# Mutating a minibinder against TonB

The binder covered a surface of TonB, a protein from Alphaproteobacteria, where an exposed β-strand ran beside a helix. The strand offered backbone hydrogen bonds, the helix offered nonpolar side chains, and arginines lay around the margins.

Target sequence: MTREFKKLFMGLAAVSFLATSAVFAQAADIASWQRSIVKVVAQKQVYPRSALRREIEGNARVQITIARDGTIANFEILENTGHDVLDREVPKLMERISPLPAPPNELSDDQLTFILPLAWALR

Starting binder, 68 residues: QRYRYRYNVAQLEHRRDGETTFVAAIRQFENGKLKKKRMLEITSKDAEEGRRKMARMIEEAMDELDAE

The binder's first strand paired with the target's strand from Ile115 to Arg123. Binder residues Ala10 and Leu12 faced the target helix, while the binder's Glu13 and Glu59 formed salt bridges with the target's Arg61 and Arg123, respectively.

All structures and effects on binding were computed, and none was tested experimentally. Each variant was built from and compared with the reference, meaning the best design up to that point. Mutations always refer to the binder.

## 1. Asn8→His and Glu19→Trp

With Asn8→His and Glu19→Trp, the binder was predicted to bind TonB worse. Asn8 had hydrogen-bonded to the target's Gln45 and the backbone of its Ala42. Histidine rested against target residues Gln45, Val46 and Tyr47 but made neither bond, which may have been a poor exchange. Position 19 had no lasting contact in either form. The starting design remained the reference.

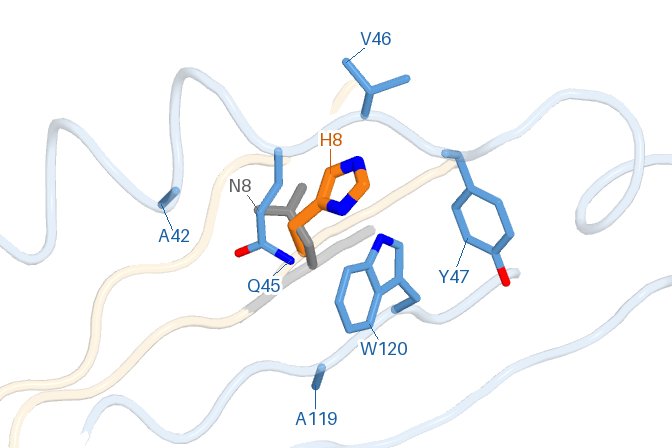
Asn8→His, with the old side chain in gray, the new one in orange, and target residues including Ala42, Gln45 and Tyr47 in blue. Here and below, any dashes link polar atoms that lie close in one sampled model; the text follows the consensus of the predictions, so the two can differ.

## 2. Ala10→Tyr and Leu12→Ile

After Ala10→Tyr and Leu12→Ile, the complex was expected to form far less readily. Ala10 had sat against the target's Val41 and Ala42, and Leu12 against its Gln34, Ile37, Val38 and Phe114. The variant could not be placed reliably on TonB. Tyrosine may have been too large for alanine's space, although the branching of isoleucine could also have mattered.

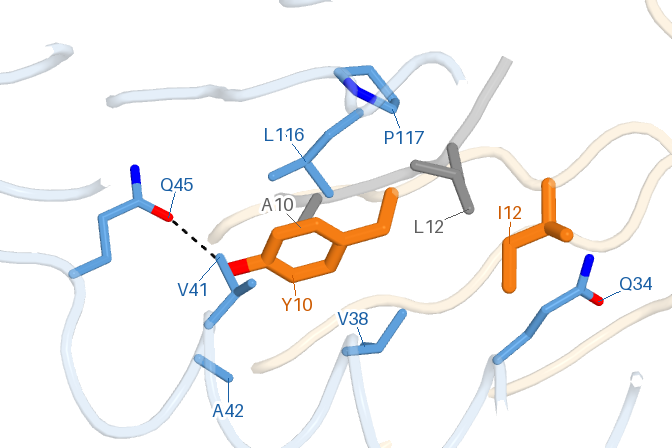
Ala10→Tyr and Leu12→Ile beside target residues Gln34, Val38, Val41 and Ala42.

## 3. Val9→Ile and Leu12→Met

Modelling indicated that Val9→Ile and Leu12→Met strengthened the interface. Position 9 kept its backbone hydrogen bond to the target's Ala119. Like leucine, Met12 touched the target's Gln34, Ile37 and Phe114, but it exchanged Val38 for Leu116. Its flexible, unbranched chain plausibly fitted better between helix and strand, though neither mutation was tested alone. Both were carried forward in the new reference.

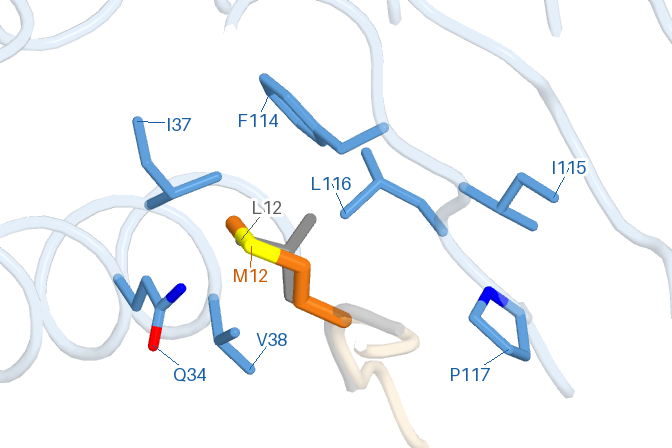
Leu12→Met among target residues Gln34, Ile37, Val38, Phe114 and Leu116.

## 4. Tyr5→Met and Ile9→Phe

What Tyr5→Met and Ile9→Phe produced was essentially unaltered predicted binding. Both positions kept their backbone bonds. Phe9 added packing against the target's Ala119 and Ala121, while Met5 gave up tyrosine's packing on the target's Arg123, and the binder's Asn8 lost its hydrogen bonds. Gains and losses may have cancelled, and neither mutation was kept.

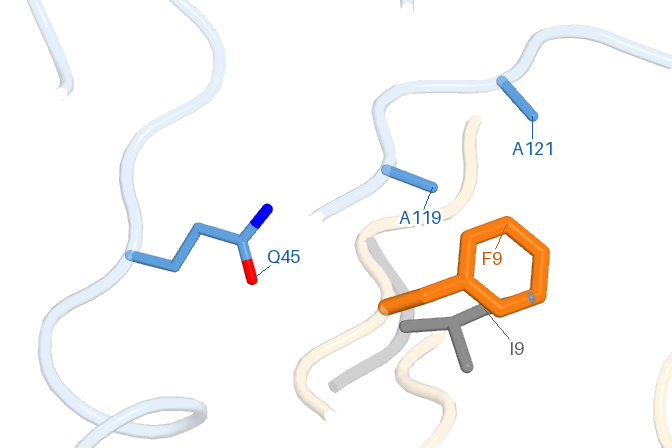
Ile9→Phe with target residues Gln45, Ala119 and Ala121.

## 5. Tyr3→Thr and Arg6→Phe

As a result of Tyr3→Thr and Arg6→Phe, much predicted affinity was lost. Tyr3, in the binder's opening loop, had lain against the target's Glu55, Leu122 and Arg123, whereas the smaller threonine made no stable contact. Phe6 kept arginine's contact with the target's Leu52 but not with Leu122. Together, the mutations probably loosened this end of the interface.

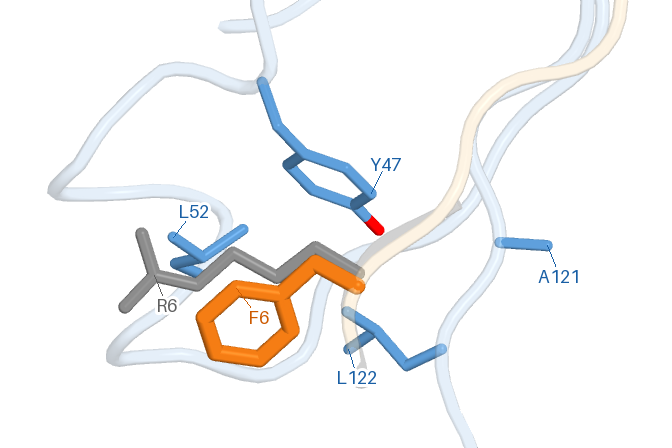
Arg6→Phe near target residues Tyr47, Leu52 and Leu122.

## 6. Met12→Leu and Asp17→Asn

Met12→Leu and Asp17→Asn brought computed binding down relative to the reference. Leucine retained the target's Gln34 and Phe114 as partners but lost Ile37 and Leu116. Loop position 17 had no persistent contact before or after, so the result suggested that methionine was the better fit at position 12. It stayed in the reference.

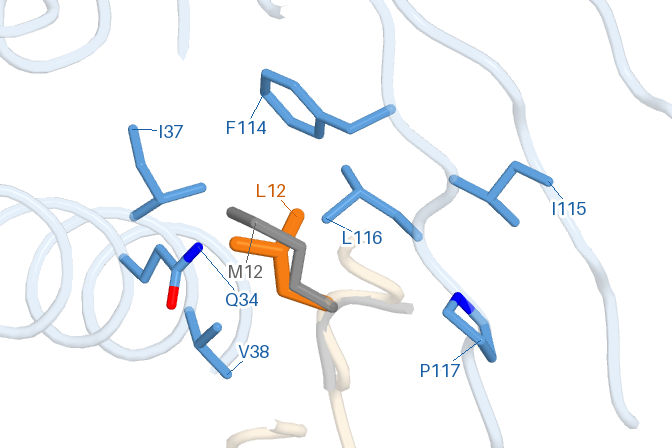
Met12→Leu among target residues Gln34, Ile37, Phe114 and Leu116.

## 7. Glu13→Arg and Glu41→Gly

With Glu13→Arg and Glu41→Gly, the binder was predicted to bind far worse, and no dependable binding arrangement emerged. Glu13 had formed a salt bridge with the target's Arg61, and Glu41, on the binder's third strand, with the target's Lys39. Both negative charges were now gone. Arginine probably added repulsion, and glycine may have destabilized its strand.

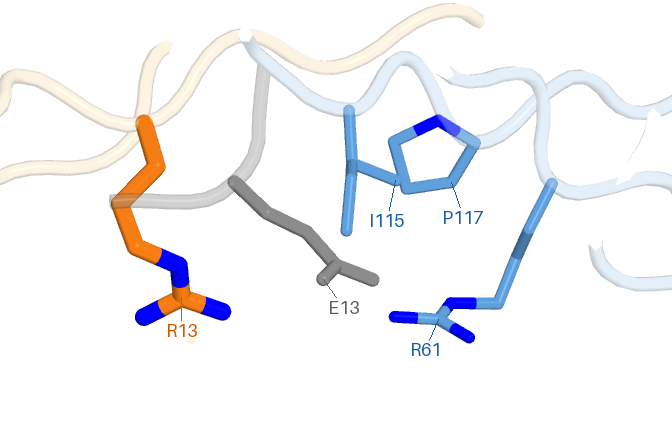
Glu13→Arg, with the variant laid onto the reference's pose, near target residues Arg61, Ile115 and Pro117.

## 8. Phe22→Tyr and Glu59→Trp

Once the binder carried Phe22→Tyr and Glu59→Trp, its complex was expected to form much less readily. Position 22, on the second strand, only grazed the target's Val38 with either ring. On the binder's helix, Trp59 lay against the target's Arg123 where glutamate had made a salt bridge. Replacing that polar partner with a bulky ring was a likely cost, though the new hydroxyl at position 22 could have contributed.

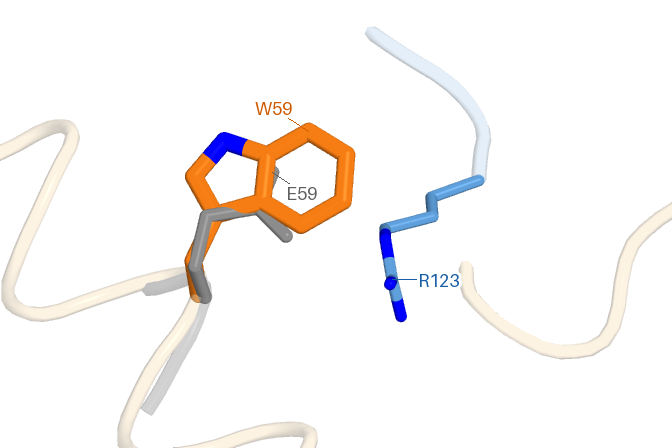
Glu59→Trp beside the target's Arg123.

## 9. Arg4→Glu and Val23→Met

In the model, Arg4→Glu and Val23→Met greatly weakened the interface. Position 4 lost its backbone bond to the target's Arg123. Met23, on the second strand, kept the target's Val38 and Lys39 as neighbours but lost Ala42. The binder's Glu13 also let go of the target's Arg61 and Ile115, so the strand pairing appeared to fray at both ends. New salt bridges from the binder's helix did not make up the difference.

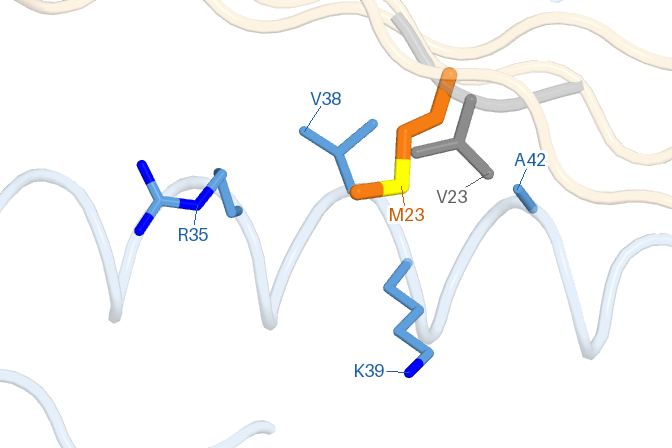
Val23→Met facing target residues Arg35, Val38, Lys39 and Ala42.

## 10. Tyr7→Phe and Glu13→Asp

Tyr7→Phe and Glu13→Asp produced far weaker predicted binding, leaving the binder's placement uncertain. Tyr7 had paired with and leaned on the target's Ala121, while Glu13 had engaged the target's Arg61, Ile115 and Pro117. Both mutations looked conservative, but aspartate may have been too short for the salt bridge, or tyrosine's hydroxyl may have mattered.

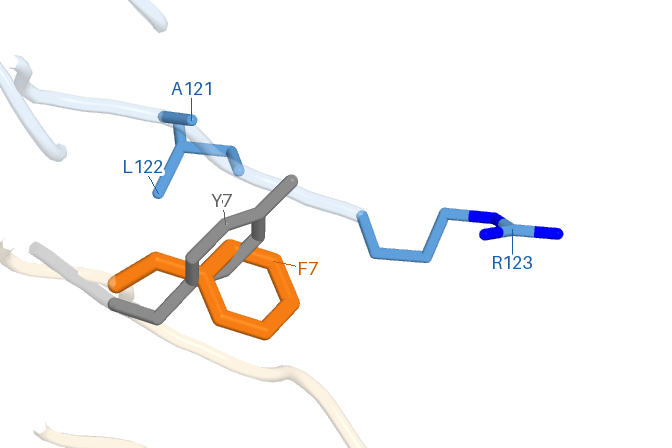
Tyr7→Phe alongside target residues Ala121, Leu122 and Arg123.

## 11. Tyr3→Asn and Thr21→Leu

Following Tyr3→Asn and Thr21→Leu, computed affinity fell sharply. Asparagine merely brushed the target patch of Glu55, Leu122 and Arg123 that tyrosine had covered. On the second strand, Leu21 added the target's Val38 to an existing contact with Arg35. As in variant 5, loss of the aromatic ring was a plausible cause.

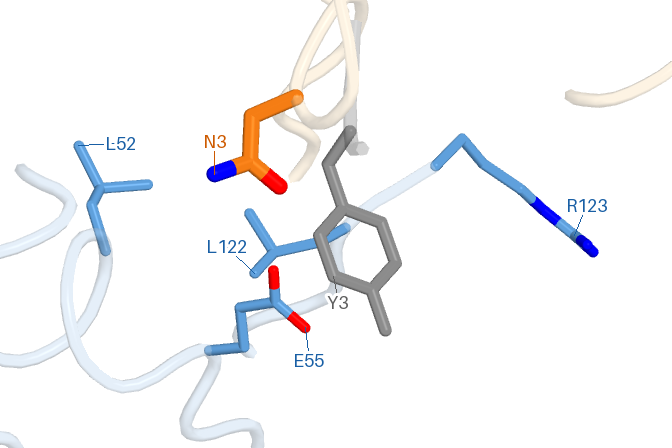
Tyr3→Asn near target residues Leu52, Glu55, Leu122 and Arg123.

## 12. Thr43→Trp and Glu59→Gln

Thr43→Trp and Glu59→Gln left predicted binding about level with the reference. Trp43, on the third strand, settled against the target's Arg35, which threonine had scarcely reached. Gln59 replaced the salt bridge to the target's Arg123 with a hydrogen bond. Either a neutral polar partner sufficed there or the tryptophan offset a loss. Neither mutation was carried forward.

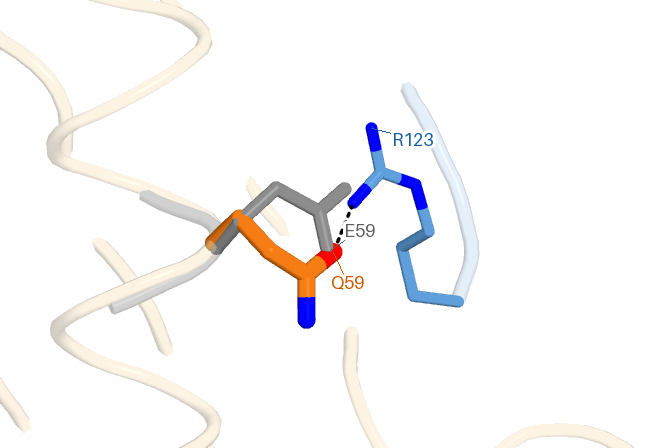
Glu59→Gln beside the target's Arg123.

## 13. Tyr3→Arg and Ile9→Val

With Tyr3→Arg and Ile9→Val, the binder was expected to bind TonB much worse. Arg3 formed no salt bridge with the target's Glu55 and made only glancing contact with its similarly charged Arg123. Val9 preserved the backbone bond to the target's Ala119. The contacts therefore pointed to position 3, without excluding a cost from the smaller valine.

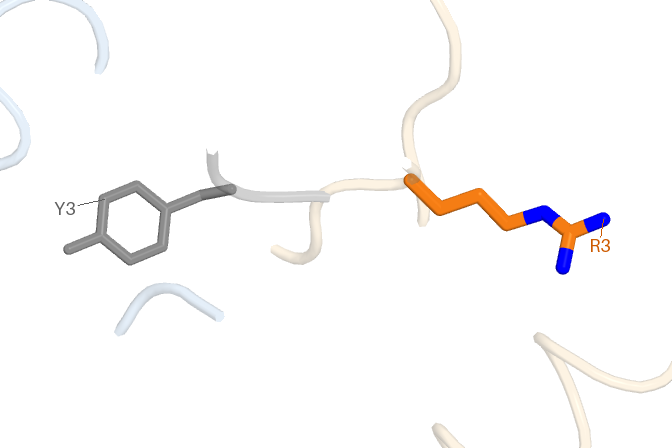
Tyr3→Arg, with the reference binder laid onto the variant's pose.

## 14. Arg2→Asn and Tyr3→Leu

After Arg2→Asn and Tyr3→Leu, the complex was predicted to form far less readily. Arg2 had made a salt bridge with the target's Glu55, next to the patch covered by the binder's Tyr3. Neither replacement held on to TonB. Leucine's nonpolar character apparently could not stand in for a broad ring, although the lost charge could also explain the result.

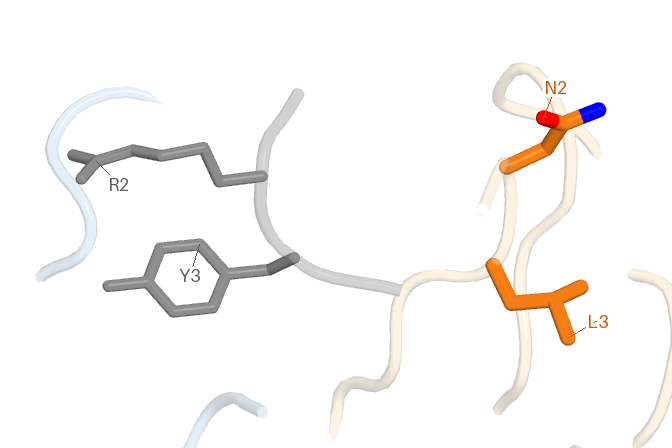
Arg2→Asn and Tyr3→Leu, with the reference binder laid onto the variant's pose.

## 15. Tyr5→Phe and Gln11→Met

Modelling indicated that Tyr5→Phe and Gln11→Met greatly strengthened the interface. Phe5 kept the backbone bond to the target's Arg123 but no longer packed against it. Met11, like glutamine, bonded to and rested on the target's Pro117. Nearby, the binder's Ile9 gained packing on the target's Ala119, and the binder's Asn8 moved its hydrogen bonding to the backbone of the target's Gln45.

Methionine may have suited the nonpolar proline ring better, but these modest shifts did not explain so large a gain. Both mutations entered the new reference.

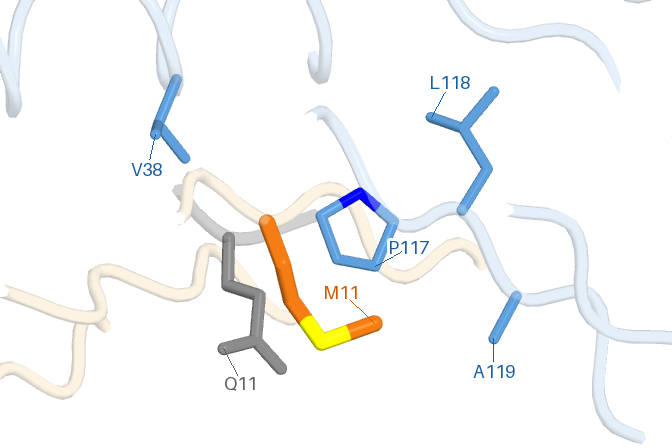
Gln11→Met with target residues Val38, Pro117, Leu118 and Ala119.

## 16. Arg6→Met and Met39→Glu

What Arg6→Met and Met39→Glu yielded was roughly unchanged computed binding. Met6 touched the target's Tyr47, Leu52 and Leu122 just as arginine had, suggesting that a long, flexible chain mattered more here than charge. Glu39, on the third strand, gave up methionine's contacts with the target's Arg35 and Lys39 despite its complementary charge. The reference stayed as it was.

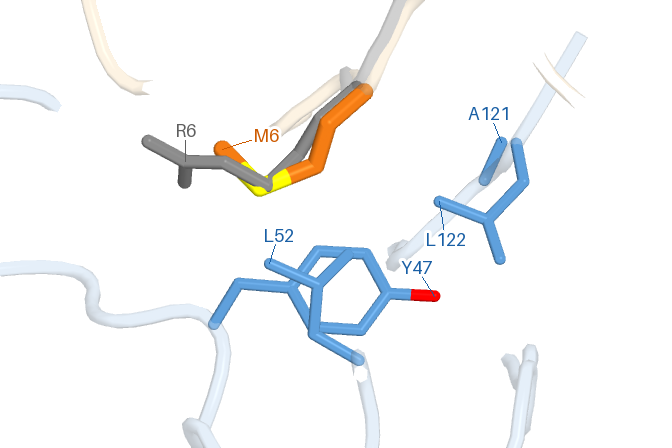
Arg6→Met near target residues Tyr47, Leu52 and Leu122.

## 17. Met12→Phe and Asp63→Glu

As a result of Met12→Phe and Asp63→Glu, predicted affinity dropped steeply, and the model found no convincing position for the binder. In this reference, Met12 nestled among the target's Trp33, Gln34, Ile37, Val38, Phe114 and Leu116, where a rigid ring may not have fitted. Lengthening Asp63, on the binder's helix, could also have disturbed its salt bridge with the target's Arg123.

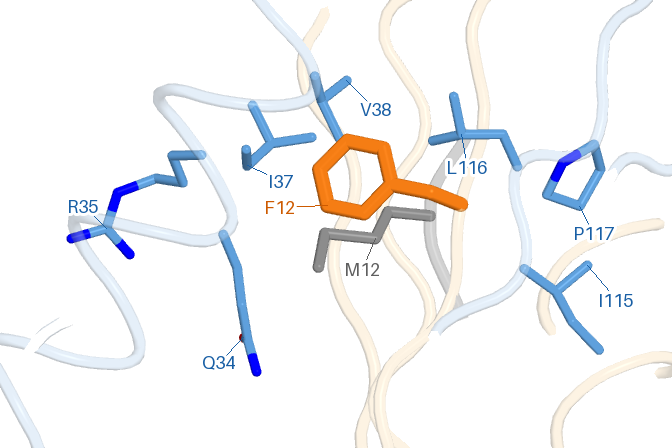
Met12→Phe, with the variant laid onto the reference's pose, among target residues Gln34, Ile37, Val38 and Leu116.

## 18. Tyr7→Trp and Asp63→Met

Tyr7→Trp and Asp63→Met sent modelled binding far below the reference, and the binder sat differently on TonB. Tyr7 had contacted the target's Ala121 and Arg123, and Asp63 had paired with that same arginine. Trp7 and Met63 instead met the target helix, at Val38 and Arg35 respectively. The larger ring, the missing charge or both probably disfavored the original strand pairing.

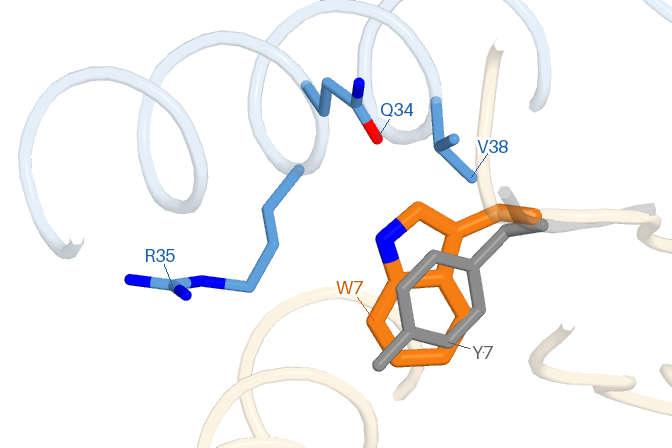
Tyr7→Trp, with the reference binder laid onto the variant's pose, near target residues Gln34, Arg35 and Val38.

## What the predictions favored

The best design was variant 15, which carried Tyr5→Phe, Val9→Ile, Gln11→Met and Leu12→Met and was predicted to bind far better than the starting binder.

Final sequence: QRYRFRYNIAMMEHRRDGETTFVAAIRQFENGKLKKKRMLEITSKDAEEGRRKMARMIEEAMDELDAE

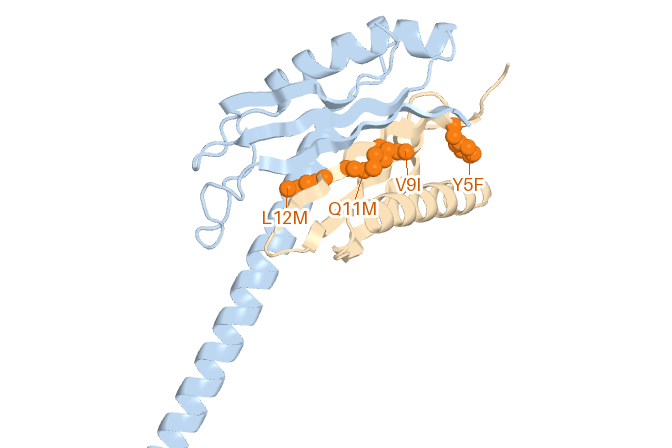
The final complex, with TonB in pale blue, the binder in pale orange, and side chains that differ from the start as orange spheres.

The predictions favored a binder strand, from position 4 to 13, paired along the target's Ile115 to Arg123. Along the binder, the best combination had phenylalanine at 5, tyrosine at 7, hydrogen-bonding asparagine at 8, isoleucine at 9, small alanine at 10, and flexible, nonpolar methionines at 11 and 12. Position 6 appeared to accept a long chain with or without charge. Just before the strand, Tyr3 seemed to anchor the binder, since every variant that replaced it fared far worse.

Around this core, the predictions favored acidic or polar partners for TonB's arginines: binder Glu13 for target Arg61, and binder Glu59 (or perhaps glutamine), Asp63 and Asp66 for target Arg123. Because mutations came in pairs, these preferences remained inferences. Within that limit, the predictions argued against aromatic rings at binder positions 10, 12 and 59, changing the ring at 7, shortening or reversing the acid at 13, and gaining peripheral contacts at the expense of the backbone pairing.